Client: My target is AriR, a two-component-system connector protein. The sequence, possibly just one domain, is: MTQITLHKSEIYATLPNTALTAYFRNAGDMLADEAVLLGAVIRSILATDGHLTNKAIIQRLIEAIESTDDVVTIDIVRKTLEIVVDHTTDDI

My starting antibody Fv is: VH: QVQLVQSGAEVKKPGASVKVSCKASGYTFTFNVINWVRQAPRQGLEWMGMIEPKSGNTRYAQKFKDRVTMTRDTSTSTVYMELSSLRSEDTAVYYCARELLPAHGLIFDYWGQGTLVTVSS VL: DIVMTQTPLSLSVTPGQPASISCRSSESLVILGGNPPLYWYLHKPGQPPQLLIYLVSYRYSGVPDRFSGSGSGTDFTLKISRVEAEDVGVYYCMQWGIEEITFGGGTKVEIK

The two are predicted to dock like this:
Amino acid sequence: MTQITLHKSEIYATLPNTALTAYFRNAGDMLADEAVLLGAVIRSILATDGHLTNKAIIQRLIEAIESTDDVVTIDIVRKTLEIVVDHTTDDI
Amino acid sequence: QVQLVQSGAEVKKPGASVKVSCKASGYTFTFNVINWVRQAPRQGLEWMGMIEPKSGNTRYAQKFKDRVTMTRDTSTSTVYMELSSLRSEDTAVYYCARELLPAHGLIFDYWGQGTLVTVSS
Amino acid sequence: DIVMTQTPLSLSVTPGQPASISCRSSESLVILGGNPPLYWYLHKPGQPPQLLIYLVSYRYSGVPDRFSGSGSGTDFTLKISRVEAEDVGVYYCMQWGIEEITFGGGTKVEIK
């Protein structure tokens, strides 16, 4: 049975929109923690829903903030949420 | 405090079914996926599947796919795991576990106390 | 399915001595950014499994620093720098794949 494998570059390709993909690719290591967290969120959504939407990503990030008291986790999740929200609207 | 409280021990005959409950409290039930893991004396730990309480969506391990059903009742904050066509190899302690997203990735942070299911003829 | 193979199957350790447990996956584990999704659990009789290490090397809250994890690709290791009586139990590696979660066969650690 073949395991589905998602590499770091494929994580960016699975994002719902091009602007968000470009943002994470261009940030490199500056957003390493946020990219890792987003990868875990994407994996969780794919496991439950089989597809990605910006709404599902945002919802999981909000739920993660409310599920933990760990300050480091909250900071990373909040930053990730801000990035996703900032890049979910159409460009002018 | 987060708690997962499971139903009590059960004794079953081969060919029967068992339905184990896991009642969640201390958090918003729909926010976290619940997984089921069992511990069999000879087989160790085995993941059985998971359920997302918000949607009711499930994913089952291939080993159990034809015999397991997971459901939830959001009004009682309870998930259920039903295993049918029981065999002696299904004798195990069955655990529910909550997914959490900490920094760096997913974990199971809270576990139910376990439910012993004994299958004997 | 990814098969997780642990060695040794059992380990008898003098208190205060180090222990090392190996876990090998049948395929390279999925990387979704950061460390592979490889975990270490301790299962003691009468208790739920306890998380020790997540994502190869991150020690879970409350886990003593004598526990450490390492590895990459298909080869992973849990080390206990000085085994104590409370460390007795069965240790499992676990991988968290998109399709399935699978555990290793377990390593029983005893004090002797």

Where does it sit?

Consultant: On a mostly helical surface running from about L37 to T73, plus the target's N-terminal stretch. Numbering is sequential along each chain. The structures are models, and every verdict on binding is a prediction drawn from them, not a measurement.

Client: What does the swap heavy F31L in CDR-H1 do?

Consultant: Computed binding goes down. The phenylalanine rests against target E63 and E66, whereas the leucine variant has no reliable pose. A broad ring may cover the carbon stems of those glutamates better.

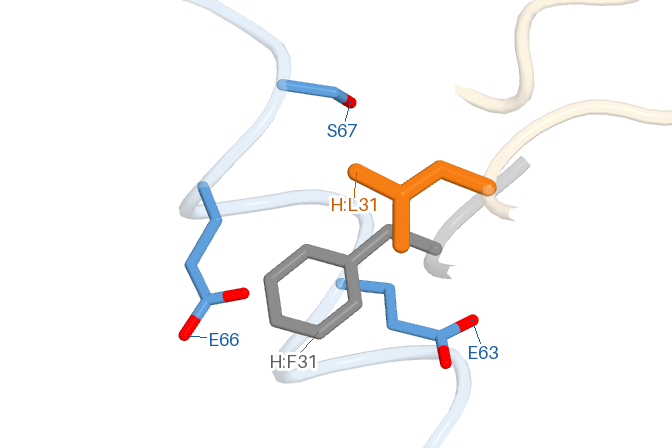
Heavy F31L near target E63, E66 and S67, with the old side chain gray, the new one orange and target residues blue. Each close-up shows one of several predicted models, with close polar atoms joined by dashes; the text goes by what most predictions agree on, which may be fewer bonds.

Client: And heavy A103V, in CDR-H3?

Consultant: It is a poorer predicted binder. Alanine lies against target T73 and hydrogen-bonds to it through the backbone. The valine variant cannot be placed confidently; perhaps branching so near the backbone disturbs that close approach.

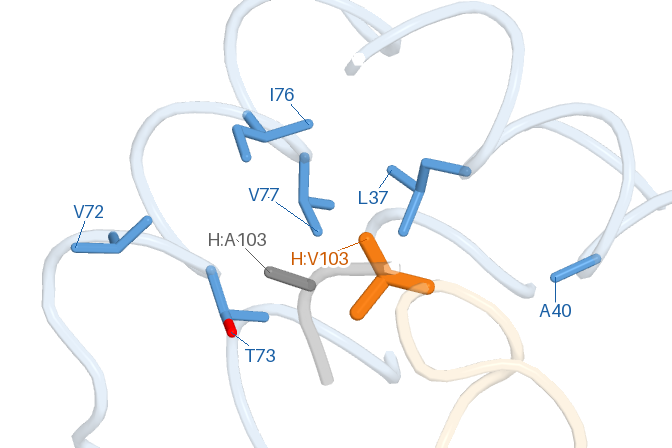
Heavy A103V laid onto the earlier pose, with target residues including T73 and I76.

Client: How about heavy N57V in CDR-H2?

Consultant: Computed binding drops sharply. Asparagine hydrogen-bonds to target D49 and the backbone of target T48. A valine side chain can make neither bond, which probably explains why no convincing pose emerges.

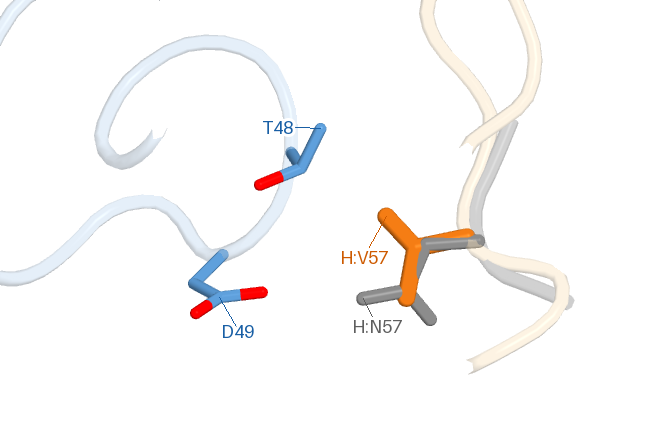
Heavy N57V beside target T48 and D49.

Client: What happens with light S28F in CDR-L1?

Consultant: This is a better predicted binder, and it becomes the reference, the design that trials build on and are compared with. Neither side chain touches the target steadily, so any effect is presumably indirect. Elsewhere, heavy E99 gains a hydrogen bond to target S44 and heavy L106 settles against target R43 and S44, while light I98 leaves target L6.

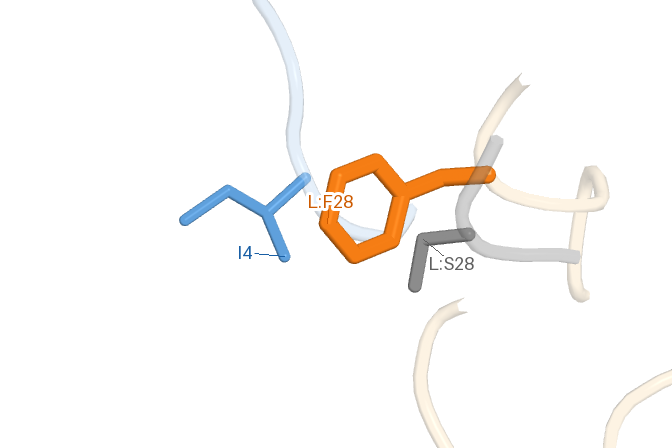
Light S28F with target I4.

Client: From there, what about heavy L106I in CDR-H3?

Consultant: It is predicted to be deleterious. Packing moves from target R43 and S44 to A40 and R43. Despite some new contacts elsewhere, heavy E99 loses its bond to target S44, and heavy L101 comes away from target L37 and A64. The altered branching may unsettle the rest of the loop.

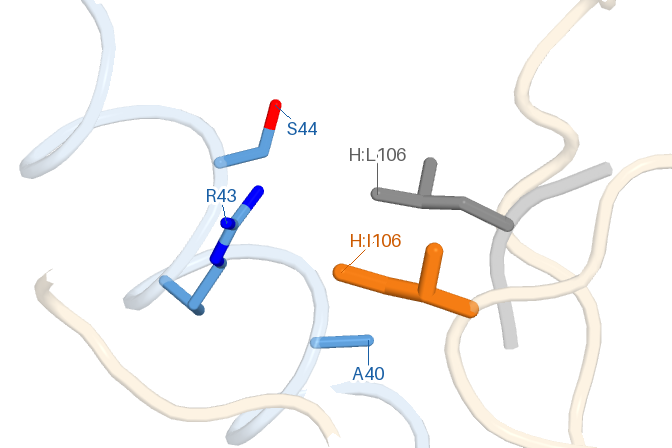
Heavy L106I with target A40, R43 and S44.

Client: How does heavy F31N fare?

Consultant: It is a much poorer predicted binder, with no dependable pose. Small, polar asparagine seems even less able than leucine to replace the ring against target E63 and E66.

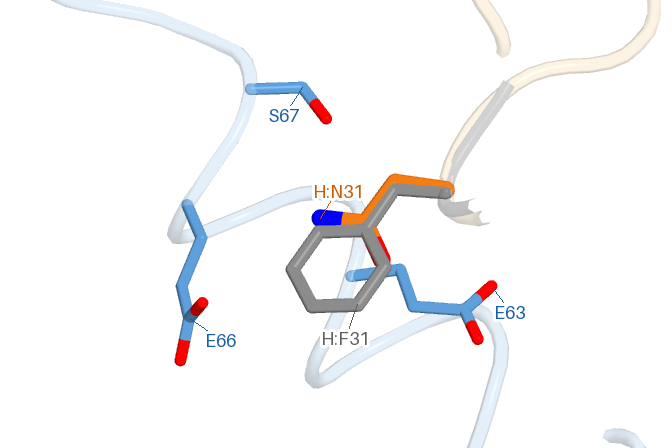
Heavy F31N laid onto the earlier pose, near target E63, E66 and S67.

Client: And light W96K in CDR-L3?

Consultant: Computed binding falls. Tryptophan lies against target R43 and makes a backbone hydrogen bond to it, while lysine only grazes it. Light V30 also loses its contacts with target L6 and R43, and heavy E99 its bond to target S44. An aromatic face suits arginine, whereas another positive charge probably repels it.

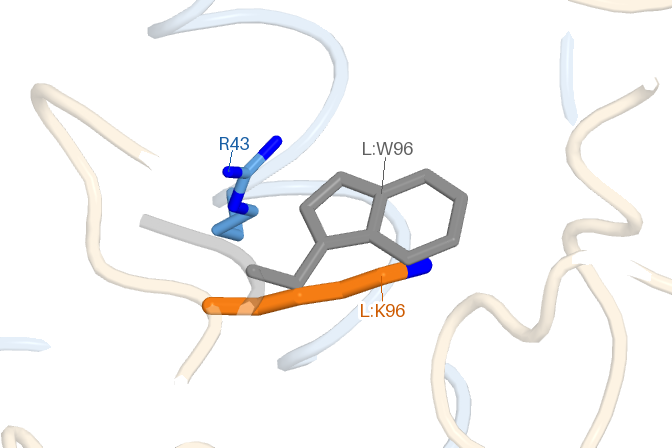
Light W96K beside target R43.

Client: What does heavy P102T in CDR-H3 give?

Consultant: Computed binding goes up, so this swap joins light S28F in the reference. Proline and threonine both just brush target L37 and T73, and light V30 loses its packing with target L6, so the contacts don't explain the gain. Removing proline's constraint might let the loop sit more comfortably.

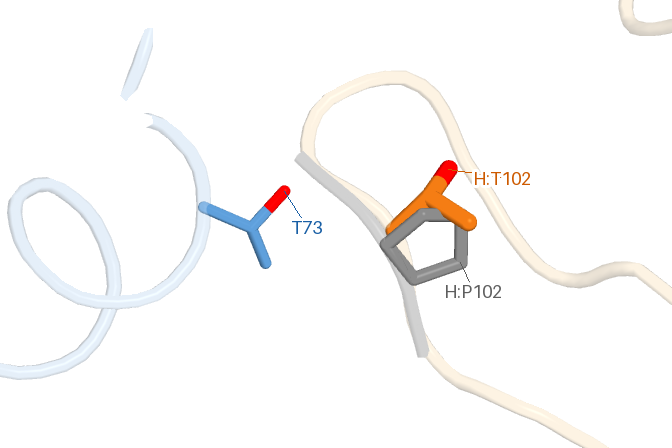
Heavy P102T near target T73.

Client: What about light P37D in CDR-L1?

Consultant: It is predicted to be neutral, and the reference keeps proline. Packing against target R43 gives way to a salt bridge with it. Light L32 gains contact with target V36 and A40, but heavy L101 loses its packing with target A40, and heavy A103 with target T73. The gains and losses may cancel.

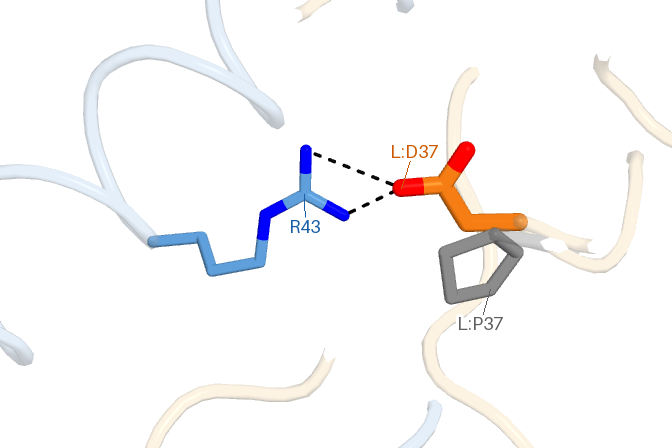
Light P37D and target R43, with the old binder laid onto the new pose.

Client: And light L29I, in the same loop?

Consultant: Computed binding is about the same, so leucine stays. A glancing contact with target T5 becomes one with target I4, and light I98 picks up target R43. This position seems too peripheral to distinguish such similar side chains.

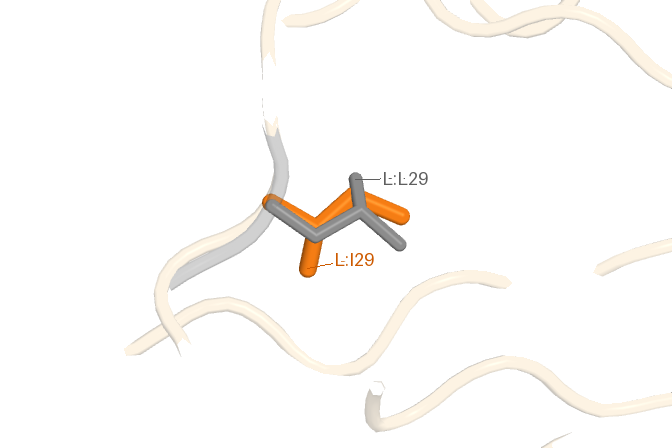
Light L29I, with no target residue near enough to draw.

Client: How does the heavy L106H trial turn out?

Consultant: Predicted binding holds level, and the swap is not kept. Histidine rests on target A40 instead of R43 and S44. Heavy L101 loses target A40 and V41, while heavy K54 gains target Q59. The bond from heavy E99 to target S44 goes too, so its loss alone is unlikely to explain the isoleucine result.

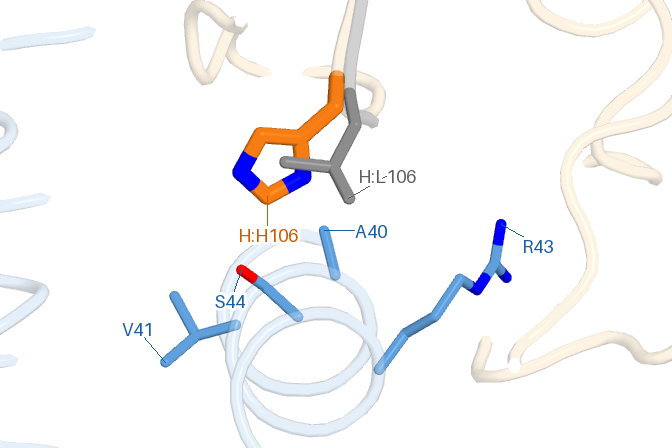
Heavy L106H among target A40, V41, R43 and S44.

Client: What about heavy F31R?

Consultant: It is predicted to be strongly deleterious. Arginine might seem a match for the glutamates under the ring, but it only skims target E63 and S67. The pose shifts, and heavy N32 and R98 lose their hydrogen bonds to target S67. Taken with leucine and asparagine, this suggests that flat aromatic packing matters more here than complementary charge.

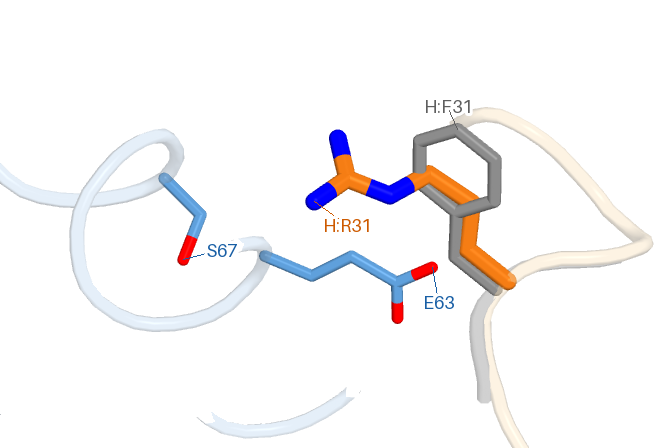
Heavy F31R near target E63 and S67, with the old binder laid onto the new pose.

Client: And heavy R59V in CDR-H2?

Consultant: That makes a poorer predicted binder. Arginine hydrogen-bonds to the backbone of target L46 and A47 and leans on A47. Valine hardly reaches A47, and heavy M50 loses contact with target T48. The position appears to need a long hydrogen-bond donor.

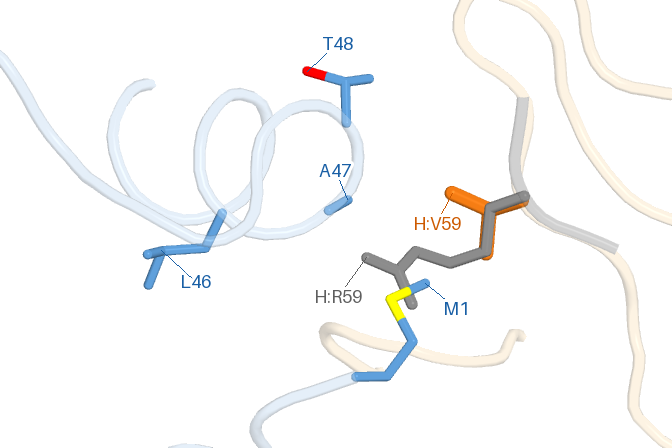
Heavy R59V with target M1, L46, A47 and T48.

Client: What does heavy G105F do in CDR-H3?

Consultant: Computed binding goes down steeply. Glycine scarcely meets target A40, while phenylalanine packs against A40 and R43, and heavy E99 loses its bond to target S44. Those contacts don't account for so large a fall. The loop may need glycine's small size or backbone freedom.

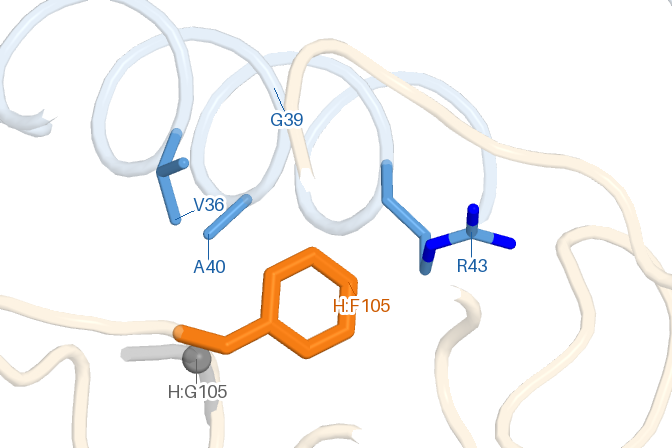
Heavy G105F with target V36, G39, A40 and R43.

Client: How about heavy A103H?

Consultant: The prediction is neutral, so alanine remains. Histidine keeps the packing and backbone bond with target T73, adds another hydrogen bond to it, and reaches target V72 and I76. Extra contacts evidently need not raise predicted binding. Since this larger residue fits, valine's trouble is more likely shape than size.

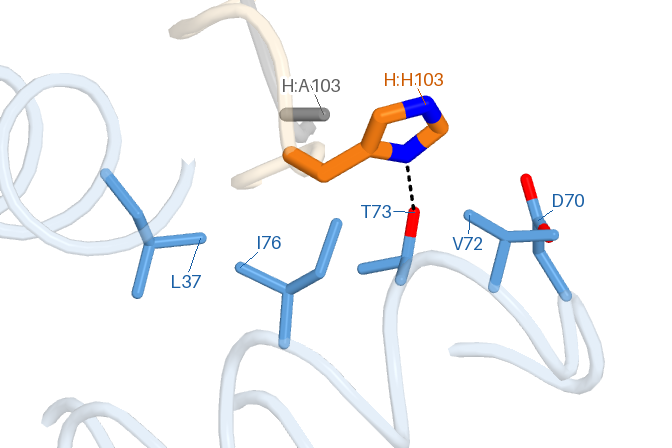
Heavy A103H with target residues including V72, T73 and I76.

Client: And light E99K in CDR-L3?

Consultant: Computed binding hardly moves, and the reference stands. Glutamate lies against target M1, whereas lysine has no lasting contact. That touch at the target's terminus probably contributes little.

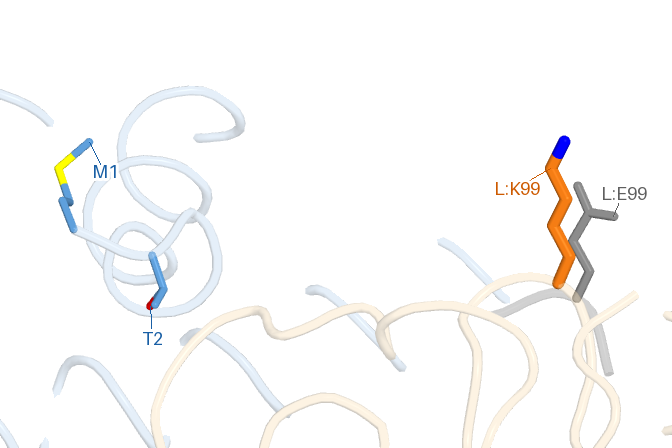
Light E99K near target M1 and T2.

Client: What about light E99Q?

Consultant: It too is predicted to be neutral and is not carried forward. Glutamine also lets go of target M1. Negative, positive and uncharged side chains fare alike, suggesting that charge matters little here.

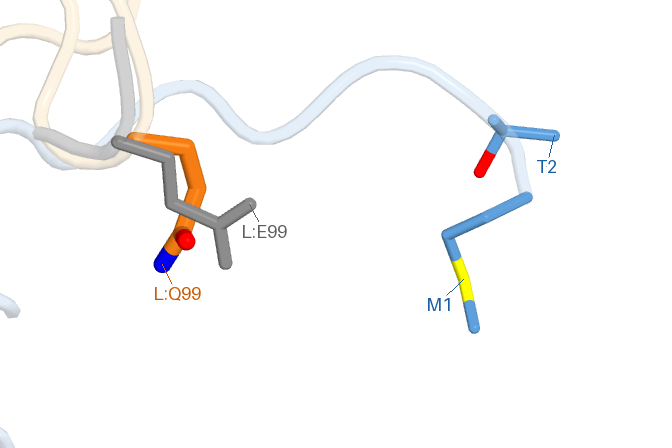
Light E99Q near target M1 and T2.

Client: Which design comes out best overall?

Consultant: The one carrying light S28F and heavy P102T. It is a far better predicted binder than the start, though confidence in its modeled interface is only moderate. Its sequence is: VH: QVQLVQSGAEVKKPGASVKVSCKASGYTFTFNVINWVRQAPRQGLEWMGMIEPKSGNTRYAQKFKDRVTMTRDTSTSTVYMELSSLRSEDTAVYYCARELLTAHGLIFDYWGQGTLVTVSS VL: DIVMTQTPLSLSVTPGQPASISCRSSEFLVILGGNPPLYWYLHKPGQPPQLLIYLVSYRYSGVPDRFSGSGSGTDFTLKISRVEAEDVGVYYCMQWGIEEITFGGGTKVEIK

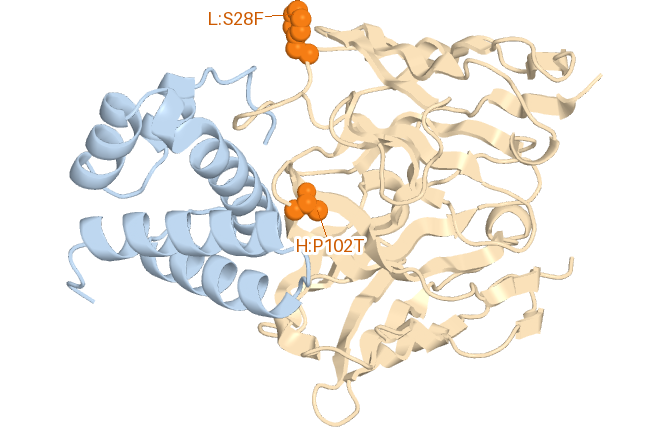
The whole final complex, with the target pale blue, the binder pale orange, and the light S28F and heavy P102T side chains as orange spheres.

Client: So what does this target want from a binder?

Consultant: The predictions favor aromatic rings at heavy 31, against target E63 and E66, and at light 96, against target R43. They also favor hydrogen-bonding side chains facing target L46 to D49: asparagine at heavy 57 and arginine at heavy 59. The model adds salt bridges from heavy E52 and K54 to target R60 and E63, and hydrophobic packing by heavy L101 and light L32, though no swap tests these.

In CDR-H3, they favor threonine over proline at heavy 102, alanine or histidine at 103, glycine at 105, and leucine or histidine at 106. Phenylalanine is preferred at light 28 despite making no steady contact, while light 29, 37 and 99 tolerate the swaps tried.

They argue against giving up the rings at heavy 31 and light 96, even for a charge, and against replacing the CDR-H2 hydrogen-bond donors with valine. They also disfavor branching next to the backbone at heavy 103 or 106, and bulk at heavy 105.